The binder covered a surface made mostly of loops, with a few strand residues among them, on the MsrB domain of Helicobacter pylori peptide methionine sulfoxide reductase MsrA/MsrB. This surface mixed aromatic rings, prolines and charged side chains.

Target sequence: DEVLKKKLTKLQYEVTQNKHTEKPFENEYYNKEEEGIYVDITTGEPLFSSADKYDSGCGWPSFSKPINKDVVKYEDDESLNRKRIEVLSRIGKAHLGHVFNDGPKELGGLRYCINSAALRFIPL

Starting binder, a nanobody (VHH) of 116 residues: QLQLVESGGGLVQAGGSLRLSCTASGSLIPVGWFRQGPGKEREFVAYIYPGDGAIYYADSVKGRFTISRDNAKNTLYLQMNSLKSEDTAVYYCAAKDLLRGRGLVWGKGTRVTVSS

Computed backbone of the complex, before any changes:
Amino acid sequence: DEVLKKKLTKLQYEVTQNKHTEKPFENEYYNKEEEGIYVDITTGEPLFSSADKYDSGCGWPSFSKPINKDVVKYEDDESLNRKRIEVLSRIGKAHLGHVFNDGPKELGGLRYCINSAALRFIPL
Amino acid sequence: QLQLVESGGGLVQAGGSLRLSCTASGSLIPVGWFRQGPGKEREFVAYIYPGDGAIYYADSVKGRFTISRDNAKNTLYLQMNSLKSEDTAVYYCAAKDLLRGRGLVWGKGTRVTVSS
């Protein structure tokens, strides 16, 4: 925990460790189109590929699926009278965001809505 | 055929108010307002997420603007109070297409001019 506080910015720490949601349309990766891999900011575990990233219009980076089904975990989130499915990284157990079923049908119908602050981009 | 129609723009004195409306048809659900000022890029103003109803505002308008939606009329509103010259812009309604899972559909925009 103290190592993470030194390693991470305040925003990265609050998002990954305290489930803070960053501002829509004002975050690092929401409109990023460069090819590469998005890793867990806390551990470096590969989580998402740019090949699965798409423009959802929702203000945060959106992916149709994780890079591998095993790299994320899910928990029910009924906070604030909102029923959502939380997405966490497998190894780091970092809060990443939520998954919704309103994604493009041709991509499998899922929308992984992920905080930029939980990720680091590695270019190809 | 028009699928997303904005109205309510105009000329108003600083400190005044305007209410913008955006009505969508077909599979479109209006979700947000963006604006583009002279010589600037389009910027986010306000958004209501269709699923959970969460509302977000840009910092520059928080406390002055209120977004709301009338689901029965498929209409999105932006109540703009305490207007400033910096709010002068073309305001665009943005909608999601329920038959698609990506992108936003944009209206043609409505011009708001705030005079000092």
């Amino acid at each position: 925990d103290e190592v993470l506080k030194k390693k991470l910015t305040k925003l990265q720490y609050e998002v990954t460790q305290n489930k803070h949601t960053e501002k829509p349309f004002e975050n690092e990766y929401y409109n990023k189109e460069e090819e590469g891999i998005y890793v867990d900011i806390t551990t470096g575990e590969p989580l998402f590929s740019s090949a699965d990233k798409y423009d959802s219009g929702c203000g945060w980076p959106s992916f149709s699926k994780p890079i591998n089904k095993d790299v994320v975990k899910y928990e029910d989130d009924e906070s604030l009278n909102r029923k959502r499915i939380e997405v966490l990284s497998r190894i780091g157990k970092a809060h990443l965001g939520h998954v919704f079923n309103d994604g493009p049908k041709e991509l499998g119908g899922l929308r992984y809505c992920i905080n930029s602050a939980a990720l680091r981009f590695i270019p190809l | 055929q028009l699928q997303l129609v904005e109205s309510g723009g105009g000329l108003v004195q600083a400190g005044g108010s305007l209410r913008l409306s955006c009505t969508a048809s077909g599979s479109l659900i209006p979700v947000g307002w963006f604006r583009q000022g002279p010589g600037k890029e389009r910027e986010f103003v306000a958004y209501i997420y269709p699923g959970d109803g969460a509302i977000y505002y840009a910092d520059s308008v928080k406390g002055r603007f209120t977004i709301s939606r009338d689901n029965a009329k498929n209409t999105l509103y932006l109540q703009m109070n305490s207007l400033k010259s910096e709010d002068t812009a073309v305001y665009y309604c943005a909608a999601k297409d329920l038959l698609r899972g990506r992108g936003l559909v944009w209206g043609k925009g409505t011009r708001v001019t705030v005079s000092s």

All structures were computer models, and their binding effects were predicted rather than measured. Numbering runs sequentially along each chain, without an antibody scheme. Every change was made to the binder, and each step started from the running best.

## Step 1: Y56W+L104E

Binder Tyr56 lay against target Pro24 and Trp60, and binder Leu104 against target Gly57. With Y56W+L104E, predicted binding weakened greatly. No reliable pose emerged, so the new contacts were unknown. A bulkier ring or a charge in place of leucine could each have spoiled the fit.

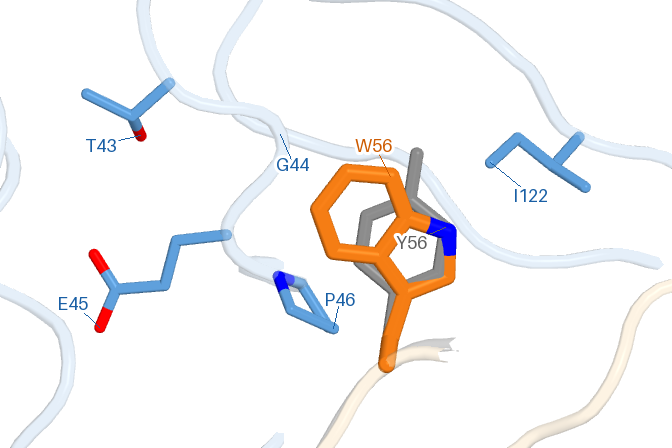
Y56W near target Thr43, Glu45, Pro46 and Ile122, with the old binder laid onto the new pose, the old side chain gray, the new one orange and target residues blue. Here and below, any dashes link polar atoms that lie close in one sampled model; the description keeps to bonds found in a majority of the models.

## Step 2: Y47I+G103H

Binder Tyr47 touched target Phe25 and hydrogen-bonded to the backbone of target Gly57, while binder Gly103 bonded backbone to backbone with target Asp55. Against the running best, Y47I+G103H was predicted to be far weaker. The binder could not be placed with confidence. Isoleucine lacks tyrosine's ring and hydroxyl, histidine needs more room than glycine, and either might have mattered.

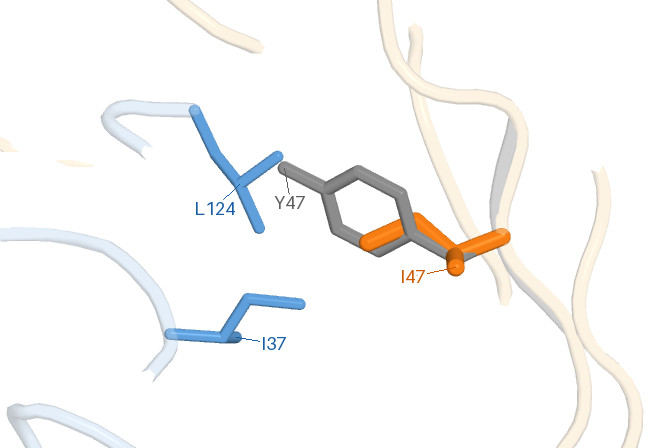
Y47I near target Ile37 and Leu124, with the old binder laid onto the new pose.

## Step 3: D52Y+L104Y

Binder Asp52 formed a salt bridge with target Arg82, and binder Leu104 rested on target Gly57. In the computational screen, D52Y+L104Y was predicted to weaken binding sharply. The pose was uncertain, leaving the lost charge pair and the added bulk as possible causes.

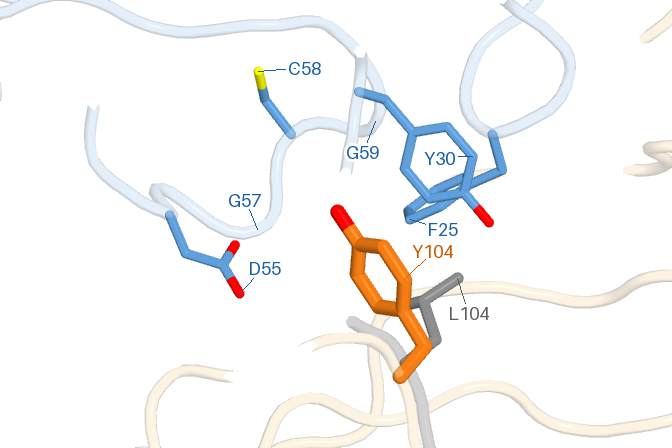
L104Y near target Phe25, Tyr30, Asp55 and Gly57, with the old binder laid onto the new pose.

## Step 4: Y49M+K96R+L104Q

Binder Tyr49 and Leu104 touched target Cys58 and Gly57 respectively, and binder Lys96 sat near the like-charged target Arg111. Incorporating Y49M+K96R+L104Q was expected to reduce affinity greatly. Without a dependable pose, the contacts could not explain the loss.

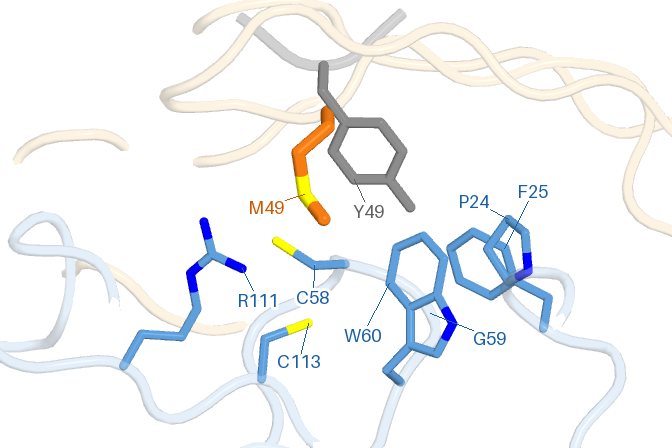
Y49M near target Cys58, Trp60 and Arg111.

## Step 5: G101L+R102I

Binder Gly101 grazed target Tyr54 and the loop from Asp102 to Pro104. Binder Arg102 lay on target Tyr54 and paired with target Glu106. When G101L+R102I was assessed, the binder was predicted to perform like the running best, and the changes were not kept. Leu101 made only glancing contact, while Ile102 met target Tyr54 and Pro104. Nonpolar contact may have offset the lost salt bridge.

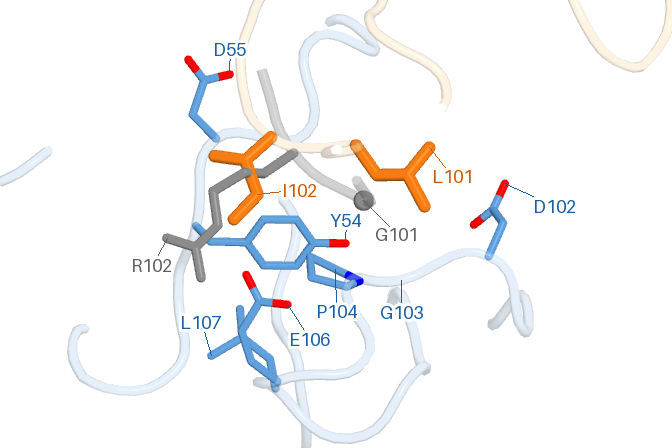
R102I and G101L near target Tyr54, Pro104 and Glu106.

## Step 6: Y47L+G101L+L104S

Binder Tyr47 engaged target Phe25 and Gly57, binder Gly101 skimmed the target's Pro104 loop, and binder Leu104 touched target Gly57. The Y47L+G101L+L104S variant's predicted affinity sank far below the running best, with no trustworthy pose. Smaller side chains at 47 and 104 may have removed useful packing. Every variant replacing Leu104 had fared badly, though always with other changes present.

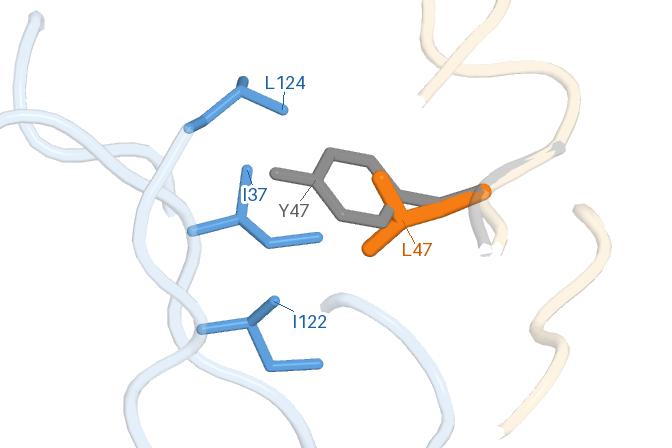
Y47L near target Ile37, Ile122 and Leu124, with the old binder laid onto the new pose.

## Step 7: D52Y+A54T

Binder Asp52 was paired with target Arg82, which binder Ala54 only brushed. With D52Y+A54T, predicted binding weakened, and the starting design remained the running best. The pose was again uncertain. Losing the negative charge was a plausible cause, although threonine's effect could not be separated.

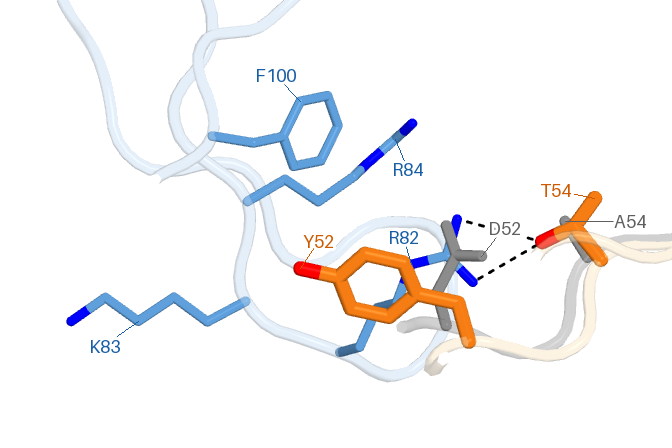
D52Y and A54T near target Arg82, Lys83, Arg84 and Phe100.

## Step 8: Y49D+A54S

Binder Tyr49 rested against target Cys58, and binder Ala54 lightly touched target Arg82. Compared with the running best, Y49D+A54S was predicted to be far stronger, and both changes were carried forward.

Asp49 formed a salt bridge with target Arg111, while Ser54 merely grazed target Leu80. Binder Tyr47 lost its hydrogen bond but settled against target Cys58 and Trp60. Binder Asp52 exchanged its packing and salt bridge with target Arg82 for a backbone hydrogen bond. A small acid facing arginine probably suited this spot and may have made room for Tyr47, but neither change was tested alone.

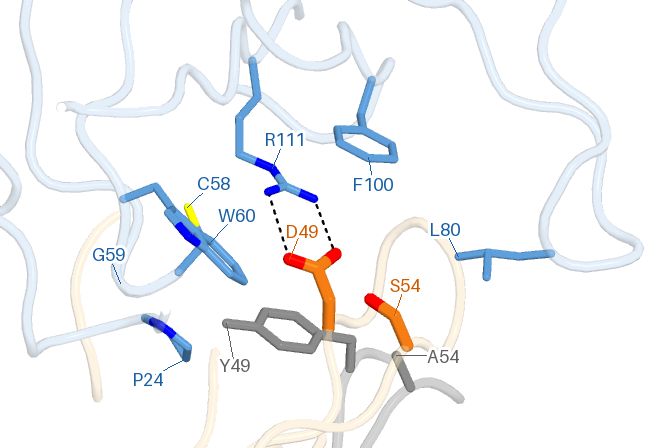
Y49D and A54S near target Cys58, Trp60, Leu80 and Arg111.

## Step 9: P50W+G51Y+K96R

Binder Pro50 and Gly51 scarcely reached the target patch of Phe100, Asp102 and Arg111. Binder Lys96 hydrogen-bonded to the backbone of target Ser56, near target Arg111. In the screen, P50W+G51Y+K96R was predicted to strengthen binding, and it became the running best.

Trp50 lay against target Gly57, Cys58 and Arg111 and hydrogen-bonded to target Asp102. Tyr51 fitted against target Arg82, Arg84 and Phe100, with hydrogen bonds to target Arg82 and the Lys83 backbone. Arg96 added a salt bridge and a hydrogen bond to target Asp102. Aromatic rings pack well against arginine's flat end group, and the added contacts together apparently outweighed the loss of binder Asp49's salt bridge.

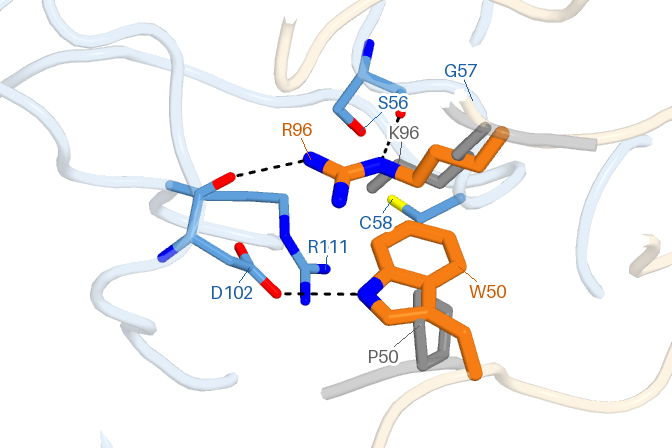
K96R and P50W near target Ser56, Gly57, Cys58, Asp102 and Arg111.

## Step 10: R96Y+R102Y

Binder Arg96 linked target Ser56 and Asp102, and binder Arg102 lay across target Tyr54 and Pro104. Incorporating R96Y+R102Y was expected to reduce affinity sharply. Tyr102 kept that packing and hydrogen-bonded to target Glu106, but Tyr96 retained only the bond to target Asp102's backbone. Binder Trp50 also lost much of its contact. Removing positive charges near target acids, and disturbing the tryptophan, likely contributed.

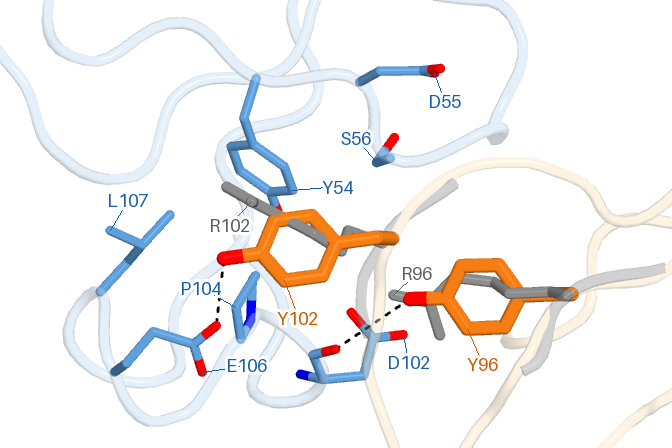
R102Y and R96Y near target Tyr54, Ser56, Asp102 and Glu106.

## Step 11: D52Y+S54Y+R96V

Binder Asp52 now touched target Leu80 and paired with target Arg84. Binder Ser54 grazed the same leucine, and binder Arg96 held target Ser56 and Asp102. On assessment, D52Y+S54Y+R96V was predicted to underperform the running best by a wide margin.

The new tyrosines made contacts along the target's Leu80 to Arg84 stretch, but Val96 hardly reached the target, and binder Trp50 lost its hold on target Asp102 and Arg111. Extra aromatic contact seemingly could not repay the lost salt bridges and hydrogen bonds.

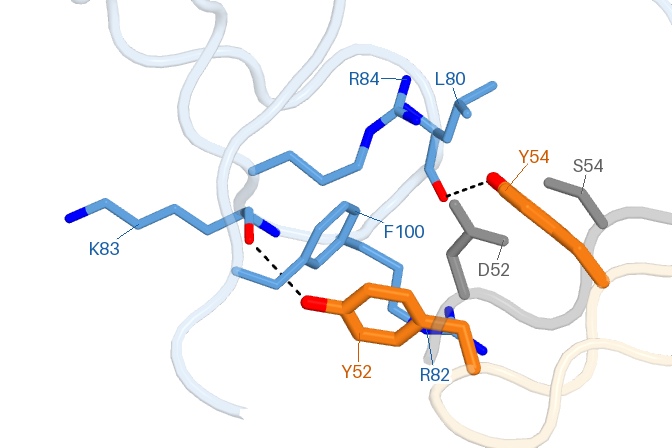
D52Y and S54Y near target Leu80, Arg82, Arg84 and Phe100.

## Step 12: G103L

Binder Gly103 shared a backbone hydrogen bond with target Asp55. The G103L variant's predicted affinity fell far below the running best. Leucine kept the bond and added packing there, but binder Arg102 came away from target Tyr54 and Pro104, and binder Tyr51 from target Arg84. This single change suggested that glycine's small size or backbone freedom let its loop sit favorably.

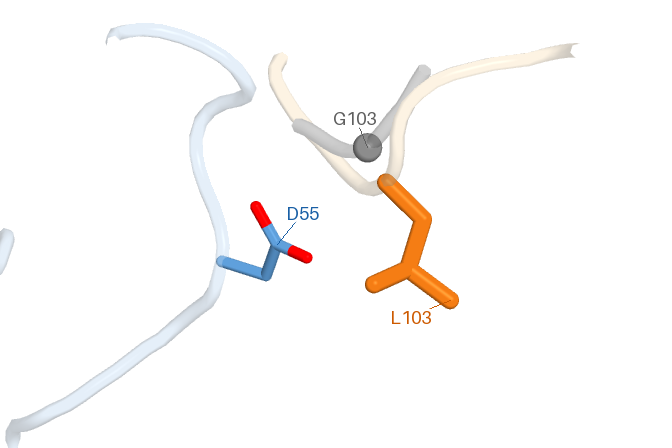
G103L beside target Asp55.

## Step 13: W50Q+Y51I+R102Y

Binder Trp50 and Tyr51 spanned the target from Cys58 to Arg82 and Phe100, and binder Arg102 touched target Tyr54 and Pro104. With W50Q+Y51I+R102Y, modelled binding weakened greatly. Gln50 only brushed target Asp102, and Ile51 kept just the backbone bond to target Arg82 and contact with target Phe100. Tyr102 broadened its contacts, so the lost rings seemed the likelier cause, although R102Y had also featured in the loss at step 10.

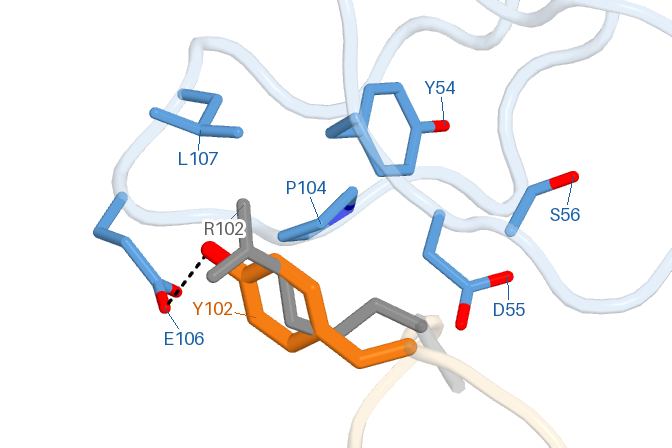
R102Y near target Tyr54, Pro104, Glu106 and Leu107.

## Step 14: W50P+Y51G+G101P

Binder Trp50 and Tyr51 covered the patch around target Arg111 and Phe100, while binder Gly101 skimmed the target's Pro104 loop. Against the running best, W50P+Y51G+G101P was computed to be weaker. The restored Pro50 and Gly51 made only faint contact. Pro101 met target Gly103 and Pro104, and binder Asp49 regained its salt bridge with target Arg111, but these gains apparently did not replace the rings.

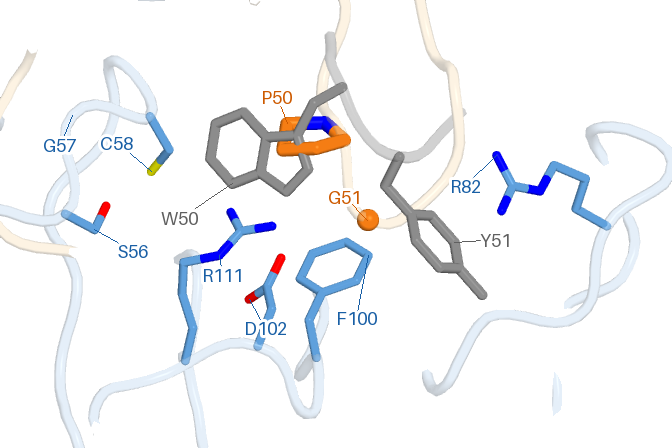
Y51G and W50P near target Cys58, Arg82, Phe100, Asp102 and Arg111.

## Step 15: G101V

Binder Gly101 lay just within reach of target Tyr54, Ser56 and the Pro104 loop. The screen predicted that G101V would weaken binding slightly. Valine gained contact with target Pro104, but binder Arg96 lost its bond to target Ser56, and binder Arg102 left target Tyr54. The branched side chain may have nudged its neighbors aside.

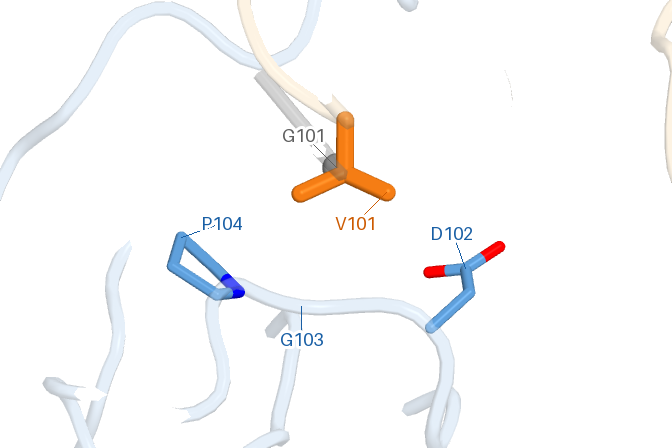
G101V near target Asp102, Gly103 and Pro104.

## Step 16: R96K+G101P

Binder Arg96 bonded to target Ser56 and Asp102, both of which binder Gly101 only grazed. Incorporating R96K+G101P was expected to leave affinity about level, and the running best stood. Lys96 kept only the bond to target Ser56, while Pro101 rested on target Gly103 and Pro104. Either both changes mattered little, or a gain offset a loss.

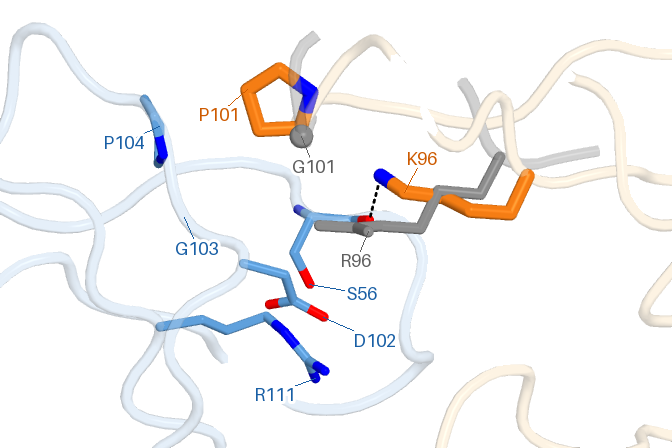
G101P and R96K near target Ser56, Asp102, Gly103 and Pro104.

## Step 17: Y56F

Binder Tyr56 lay against target Pro24 and Trp60. When Y56F was assessed, the binder was predicted to outperform the running best slightly, and the change was kept. Phe56 preserved those contacts and also reached target Thr21. The hydroxyl appeared dispensable on this largely nonpolar patch. Tyrosine had reached the same threonine in other variants, so that contact did not fully explain the gain.

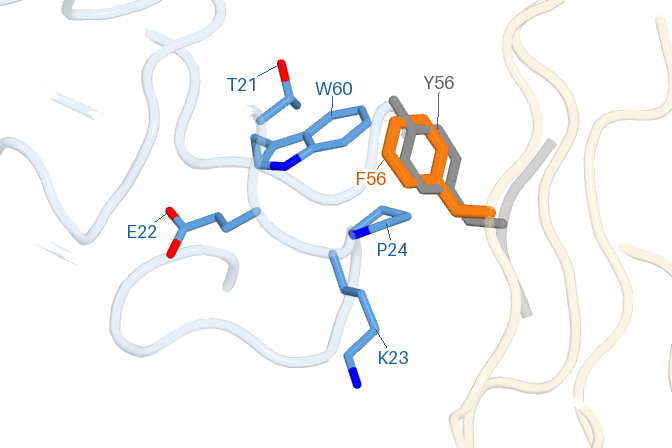
Y56F near target Thr21, Pro24 and Trp60.

## Step 18: Y51S+F56Y+R96K

Binder Tyr51 touched target Arg82, Arg84 and Phe100; binder Phe56 touched target Thr21, Pro24 and Trp60; and binder Arg96 held target Ser56 and Asp102. The Y51S+F56Y+R96K variant's predicted affinity sank below the running best.

Ser51 still met target Phe100 and hydrogen-bonded to target Arg111, but lost the ring's other contacts. Tyr56 kept its partners, and Lys96 released target Asp102. Because F56Y reversed only a slight gain and R96K had been tolerated alongside G101P, Y51S was the likeliest main cause.

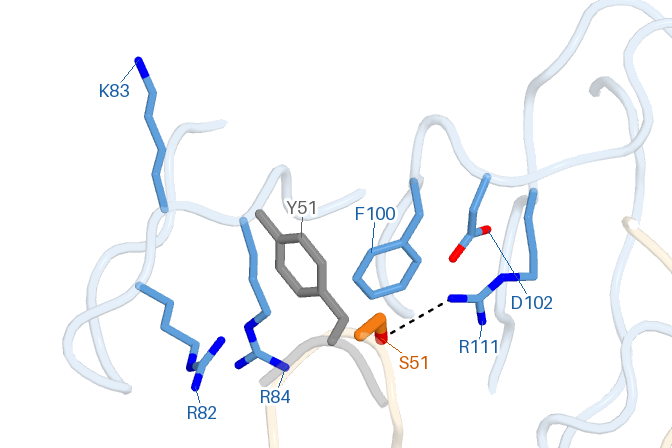
Y51S near target Arg82, Arg84, Phe100 and Arg111.

## Step 19: F56V

Binder Phe56 covered target Thr21, Pro24 and Trp60. With F56V, predicted binding weakened greatly. Valine reached only target Pro24, and binder Tyr47 and Tyr51 also lost contacts. Being nonpolar was apparently not enough here: the position seemed to need the reach and flat face shared by phenylalanine and tyrosine.

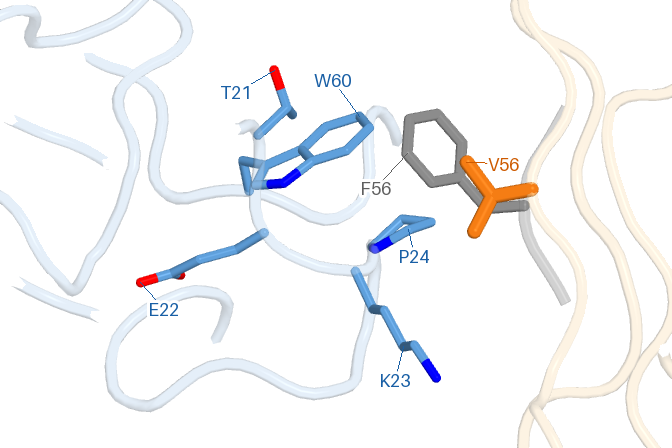
F56V near target Thr21, Pro24 and Trp60.

## What the target favored

The best design overall came from step 17 and carried Y49D+P50W+G51Y+A54S+Y56F+K96R. It was predicted to bind far better than the start, with a confidently modelled interface.

Its sequence: QLQLVESGGGLVQAGGSLRLSCTASGSLIPVGWFRQGPGKEREFVAYIDWYDGSIFYADSVKGRFTISRDNAKNTLYLQMNSLKSEDTAVYYCAARDLLRGRGLVWGKGTRVTVSS

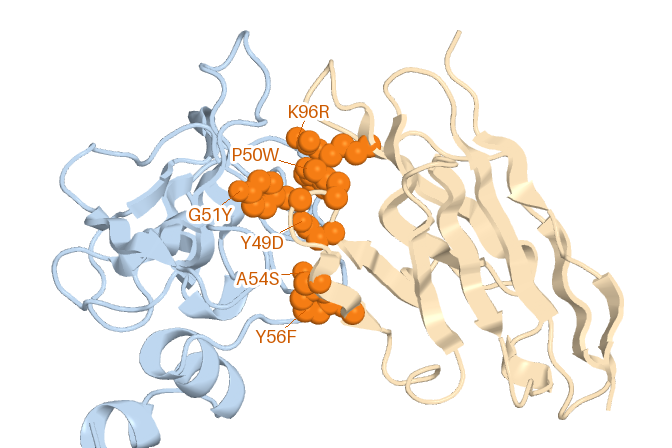
The whole final complex, with the target pale blue, the binder pale orange and side chains that differ from the start as orange spheres.

The predictions favored a broad aromatic face on the binder. Phe34, Phe44 and Tyr47 gathered around target Phe25, joined by binder Leu104. Position 56 did best with phenylalanine against target Pro24 and Trp60, with tyrosine close behind. Binder Trp50 and Tyr51, judged only in combined changes, extended this face toward target Arg111, Phe100 and Arg82 with rings that could also hydrogen-bond.

Around that face, the predictions favored complementary charges: binder Asp52 with target Arg84, binder Asp59 with target Lys23, and binder Arg96 with target Asp102. Lysine at 96 and isoleucine in place of Arg102 were each tolerated within a paired change. Binder Asp49 and Ser54 together brought the largest predicted gain, although Asp49's salt bridge did not persist.

The clearest things to avoid, each isolated by a single change, were leucine's bulk at binder Gly103 and the loss of the ring at 56. Added bulk at 101 offered no predicted benefit, and combinations replacing binder Tyr47, Asp52 or Leu104, or removing the positive charge at 96, all fared worse. New contacts tended not to help when they displaced neighbors that were already well seated.